Binder design review for the IrrE N-terminal-like domain-containing protein

A phenylalanine, its greasy ring set in a helix among acidic neighbors, is the most distinctive residue of this site on the IrrE N-terminal-like domain-containing protein from the Bacillus cereus group. All structures and binding outcomes here are computational predictions, and none has been measured in an experiment.

The target sequence is: MKTTIYEKPNYSLAQRCAYQTIFESELTTLPINFRKIERCFPNLKIRTFSWMAKTHNMSFKEVCKWARSEEGCCWYRESDNTYIILYNEKIGSPQRIRWTIAHELGHFILKHNQRSNKKVISRGPLSDSEYEIFEKEANCFARNLLVPIPIFSKILTEVSTINLFDIGEICDISYEAAEYIINHLNNIQHKGLCIHSLYPQIAIPFEEYIEKLIYELKSYIP

The starting design, a 94-residue minibinder, is: MEYDVKPKKDGKDFDLRLKVKIFTNGKIRKALFKHLLKILEFNGAGIKVRVEKDGDKAVIFIDMDVNEKEKKEIIKASKAFAEVYNGSIEYEVS

Each new design is made from the best one so far, called the working design, and compared with it. The starting design holds that role first, although it cannot be placed on the target with confidence.

Our model estimates that Met1→Trp, at the binder's N-terminus, together with Phe33→Tyr, in its first helix, leaves binding about the same. Neither the added ring nor the added hydroxyl yields a dependable placement, and neither is kept.

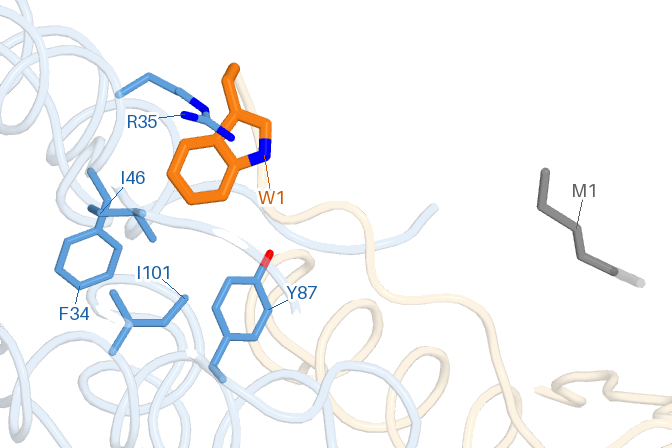
Met1→Trp with the old binder overlaid on the new pose, showing the old side chain in gray, the new in orange, and target Phe34, Arg35, Ile46, Tyr87 and Ile101 in blue. In every panel, a dashed line is a polar contact in that particular model; the text follows the consensus of the predictions, so the two can differ.

Following Lys27→Arg and Phe33→Leu, the binder is predicted to bind about as strongly as before. One substitution preserves a positive charge in the loop before the first helix, and the other keeps a helix position hydrophobic. Placement stays uncertain, and the working design stands.

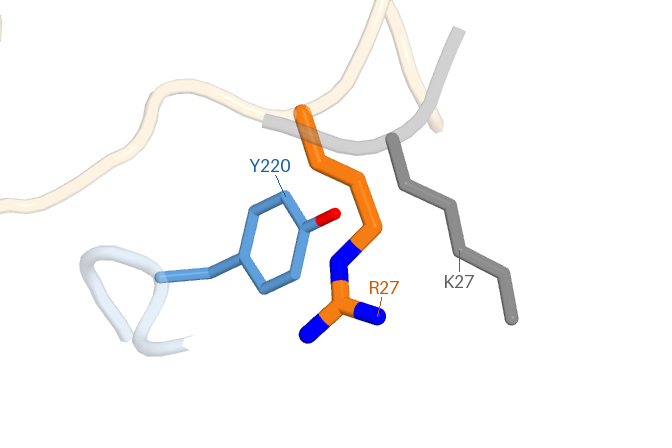
Lys27→Arg, shown with target Tyr220.

Bottom line on Arg29→Leu: poorer predicted binding. The same loop loses a charged hydrogen-bond donor, but there are no trustworthy contacts to explain the result. Arginine stays.

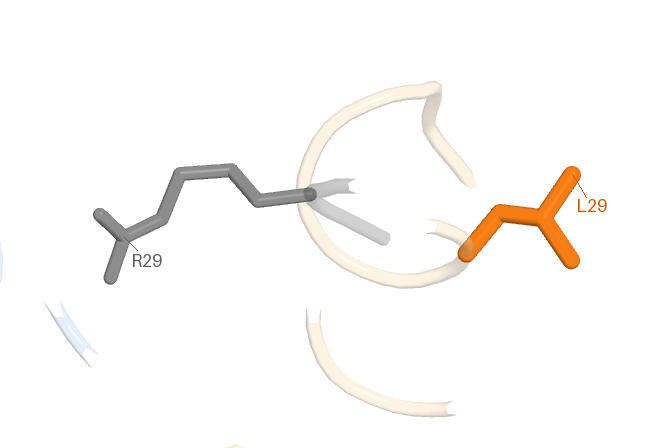
Arg29→Leu with the old binder overlaid on the new pose and no target residue near enough to draw.

Our model estimates that Lys30→Pro with His35→Ile diminishes binding. Both lie in the first helix, where proline removes a backbone NH and isoleucine replaces a polar ring with a branched hydrocarbon. With no reliable complex, the cause is unresolved, and both are dropped.

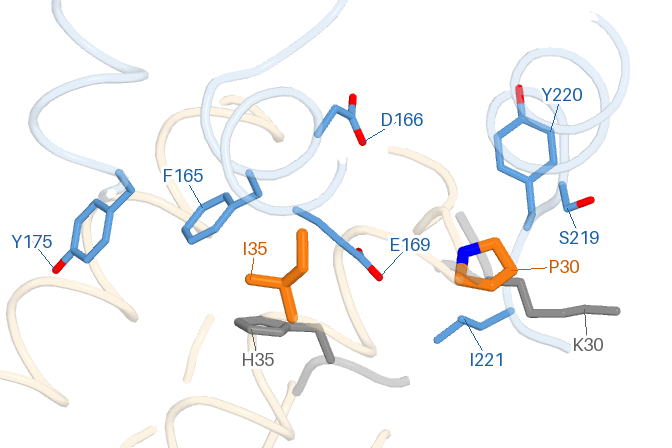
Lys30→Pro and His35→Ile, shown with target Phe165, Asp166, Glu169, Tyr175 and Ser219 through Ile221.

Following Arg29→Asp and Lys30→Gln, the binder is expected to bind more weakly. The junction of loop and helix loses two positive charges and gains a negative one. That may suit an acidic site badly, though the placement is too uncertain to say. Neither substitution carries forward.

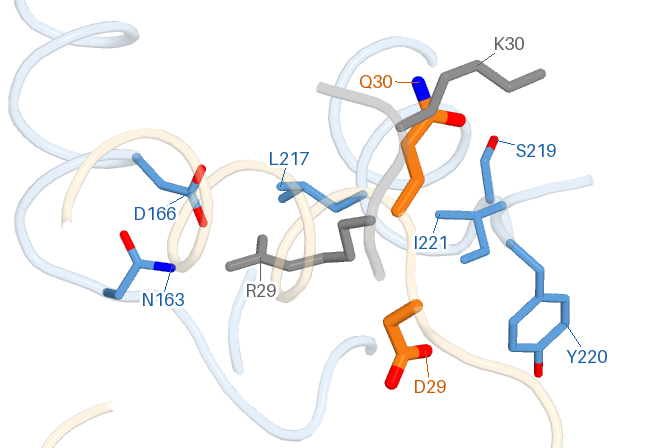
Arg29→Asp and Lys30→Gln, shown with target Asn163, Asp166, Leu217 and Ser219 through Ile221.

Bottom line on Ala31→Arg: improved predicted binding. The binder now takes a well-defined position on the target. Where the first helix offered only a methyl group, arginine forms salt bridges with target Glu169 and Glu216 and rests against Leu213. Its long, positive side chain probably anchors the binder by linking acids from two separate stretches of the target. This becomes the working design.

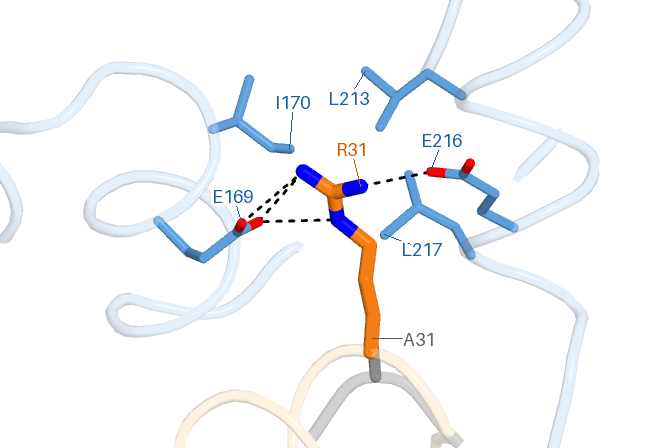
Ala31→Arg, shown with target Glu169, Ile170, Leu213, Glu216 and Leu217.

Our model estimates that Arg29→His makes little difference to binding. Binder Arg29 forms a salt bridge with target Asp166, hydrogen-bonds to the backbone of Thr161 and lies against Tyr220. Histidine retains only the tyrosine contact. The binder also shifts, so that its Arg31 gives up the bridge to target Glu169 and takes up Thr161 and Asp166, while its Met1 and Lys30 lose their packing against target Pro222 and Ser219. One arginine may be covering for the other, an option the Arg29→Leu design lacks. The working design keeps Arg29.

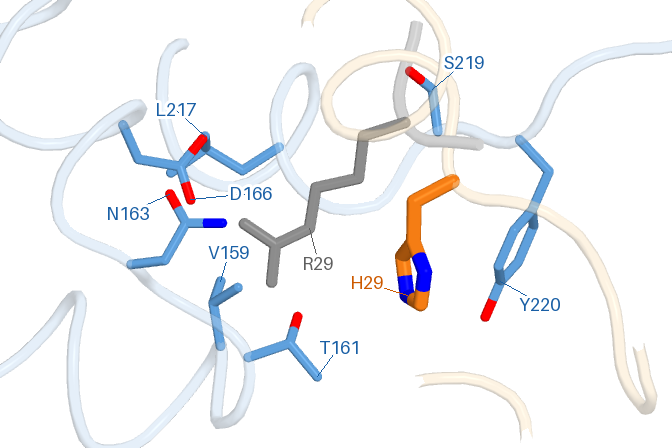
Arg29→His, shown with target residues including Thr161, Asp166, Leu217 and Tyr220.

Following Leu32→Pro in the first helix and Phe81→Glu in the second, modeled binding is weaker. In the working design, Leu32 only grazes target Asn163 and Phe165, and binder Phe81 has no consistent partner on the target, yet replacing them leaves the placement uncertain. Proline may distort its helix, or glutamate may put a charge in hydrophobic surroundings. Both are discarded.

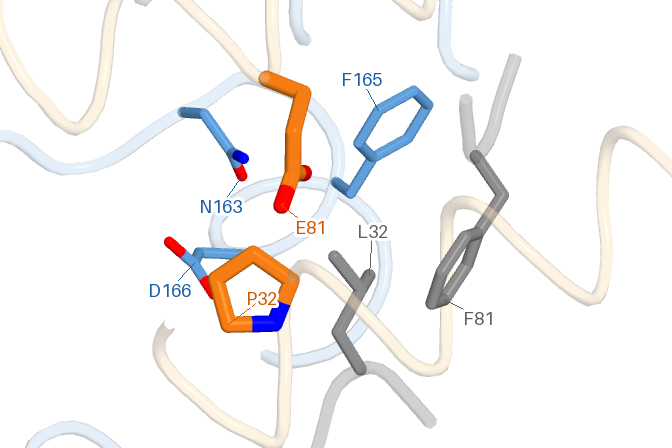
Leu32→Pro and Phe81→Glu, shown with target Asn163, Phe165 and Asp166.

Bottom line on Lys27→Met with Leu32→Trp: poorer predicted binding. Beforehand, binder Lys27 leans on target Tyr220 and binder Leu32 brushes target Phe165. Afterward, the binder has no dependable position. Tryptophan may be too bulky here, but its effect cannot be separated from the loss of the lysine. The working design is unchanged.

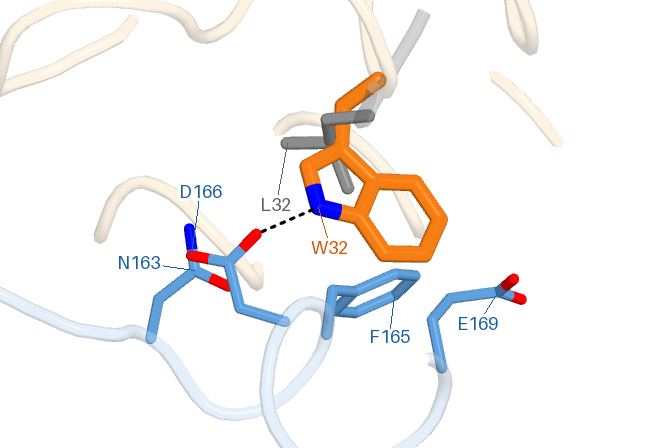
Leu32→Trp, shown with target Asn163, Phe165, Asp166 and Glu169.

Our model estimates that Val51→Leu, in the second strand, with Ala80→Leu, in the second helix, boosts binding. Binder Ala80 touches only target Phe165, whereas leucine also reaches Leu164 and Tyr175. Binder Leu51, by contrast, meets target Ile221 more lightly than valine does. Elsewhere, binder His35 and Phe81 close on target Phe165, binder Arg29 gains a hydrogen bond to the backbone of target Leu217, and binder Met1 leaves target Pro222. Fuller burial of the hydrophobic patch by Leu80 is a plausible explanation, although neither substitution is tested alone. Both enter the working design.

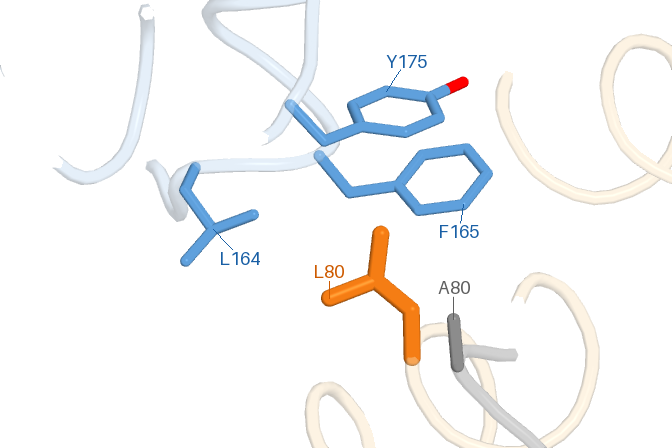
Ala80→Leu, shown with target Leu164, Phe165 and Tyr175.

Following Arg31→Ala and Leu80→Ala, the binder is predicted to bind far more weakly. These reversions remove both the salt bridges to target Glu169 and Glu216 and the side chain spanning Leu164, Phe165 and Tyr175. The complex is no longer well defined, so Leu51, the only remaining change from the start, appears unable to hold it together. The reversions are rejected.

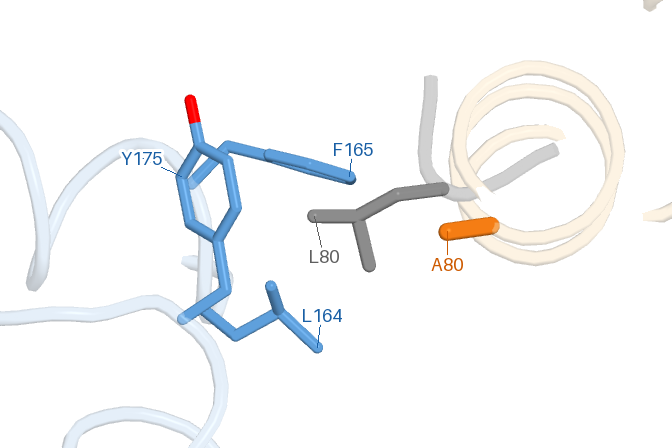
Leu80→Ala, shown with target Leu164, Phe165 and Tyr175.

Bottom line on Arg31→Asn with Leu51→Tyr: much poorer predicted binding. Short, neutral asparagine cannot reproduce the salt bridges to the target's glutamates, and tyrosine adds bulk where leucine just reaches target Ile221. Either could contribute to the loss of a reliable placement, which occurs even with binder Leu80 present. Neither is kept.

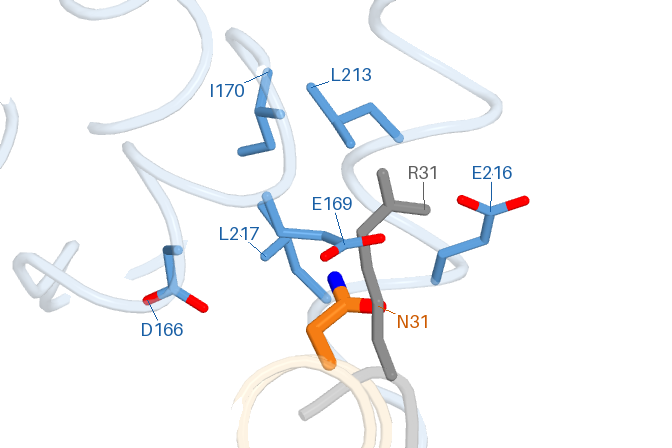
Arg31→Asn, shown with target Asp166, Glu169, Ile170, Leu213, Glu216 and Leu217.

Our model estimates that Arg31→Glu alone diminishes binding. Unlike arginine, glutamate finds no lasting contact, presumably because target Glu169 and Glu216 repel it. Binder Arg29 and Val84 pick up contacts with target Thr161, while binder Leu80 loses target Tyr175. The working design retains arginine.

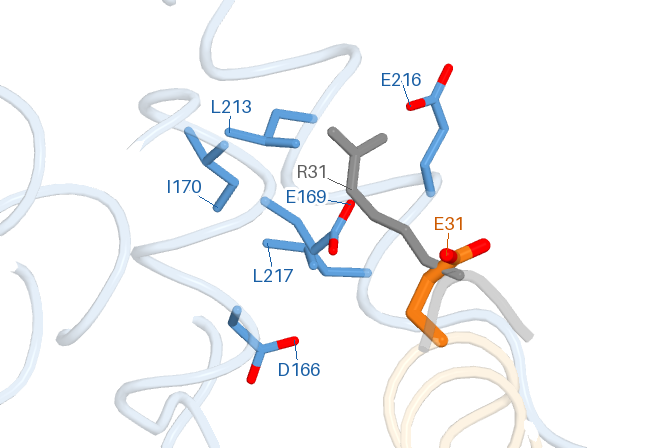
Arg31→Glu, shown with target Asp166, Glu169, Ile170, Leu213, Glu216 and Leu217.

Following Arg31→His, the binder is expected to bind more weakly. Histidine sits against target Asp166 and Glu169 but makes neither of arginine's salt bridges. It is shorter and mostly uncharged at neutral pH, which suggests that this position needs reach and charge as well as contact. Arg31 stays.

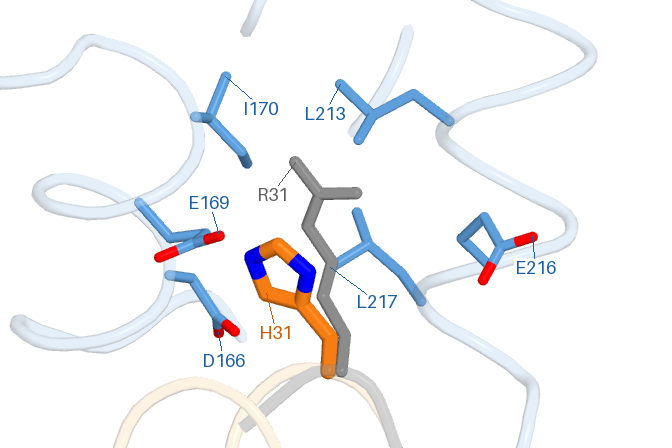
Arg31→His, shown with target Asp166, Glu169, Ile170, Leu213, Glu216 and Leu217.

Bottom line on Leu32→Ala with His35→Phe: greatly improved predicted binding. Binder His35 lies against target Phe165 and Glu169 and hydrogen-bonds to Tyr175. Phenylalanine gives up that bond but contacts all three, along with target Gly168 and Ser174. A helical turn away, binder Ala32 still touches target Phe165 but lacks leucine's contact with Asp166. Binder Lys34 and Lys38 gain salt bridges to target Glu169, while binder Leu80 loses target Leu164. A small side chain beside a larger, nonpolar ring may let the helix seat more snugly, but the gain belongs to the pair. Both are kept.

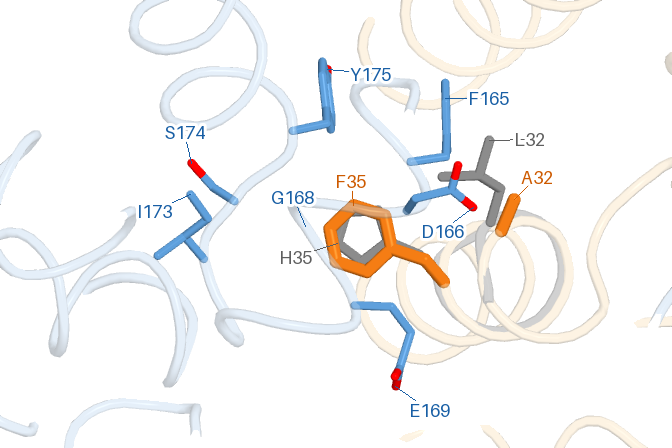
Leu32→Ala and His35→Phe with the old binder overlaid on the new pose, shown with target residues including Phe165, Gly168, Glu169, Ser174 and Tyr175.

That design is the best overall, carrying Ala31→Arg, Leu32→Ala, His35→Phe, Val51→Leu and Ala80→Leu. Its interface is modeled with confidence, and its predicted binding is far better than that of the start.

Its sequence is: MEYDVKPKKDGKDFDLRLKVKIFTNGKIRKRAFKFLLKILEFNGAGIKVRLEKDGDKAVIFIDMDVNEKEKKEIIKASKLFAEVYNGSIEYEVS

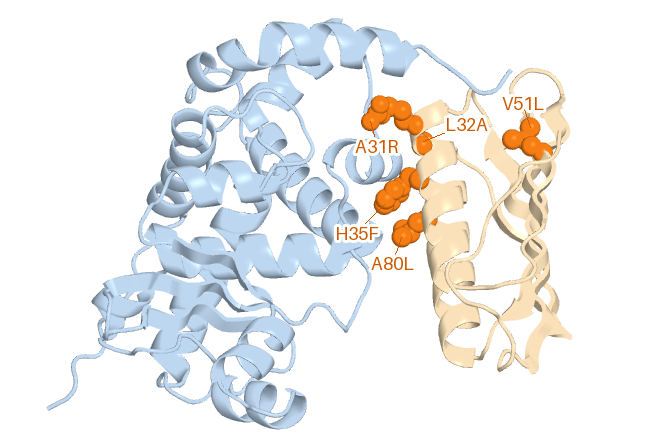
The whole final complex, with the target in pale blue, the binder in pale orange, and side chains that differ from the start as orange spheres.

The predictions favor a binder that covers target Phe165 and Tyr175 with hydrophobic side chains. Binder Phe35, Ile39 and Leu80 touch both rings, while Ala32, Phe81 and Val84 help surround the phenylalanine. Beside this patch, the target's acids call for long, positive side chains. Arginine at binder position 31 has the firmest support, outperforming alanine, glutamate and histidine in single substitutions. In the final complex it bridges to target Glu216 and rests on Glu169 and Leu213. Binder Lys34 and Lys38 pair with target Glu169, the latter lysine also with Asp172, and binder Arg29 pairs with target Asp166. The target's C-terminal tail is held partly through backbone hydrogen bonds, from binder Ile28 to target Ile221 and from binder Lys30 to target Ser219, with binder Phe33 and Leu51 against that same target isoleucine.

The predictions disfavor a short, neutral or acidic residue at binder position 31 and, at least in the starting design, leucine at 29. Aspartate at 29, proline at 30 or 32, tryptophan at 32, tyrosine at 51 and glutamate at 81 also warrant caution, though each appears only alongside another substitution. The favored combination is arginine at 31, a small residue at 32, a nonpolar aromatic ring at 35, and leucines at 51 and 80.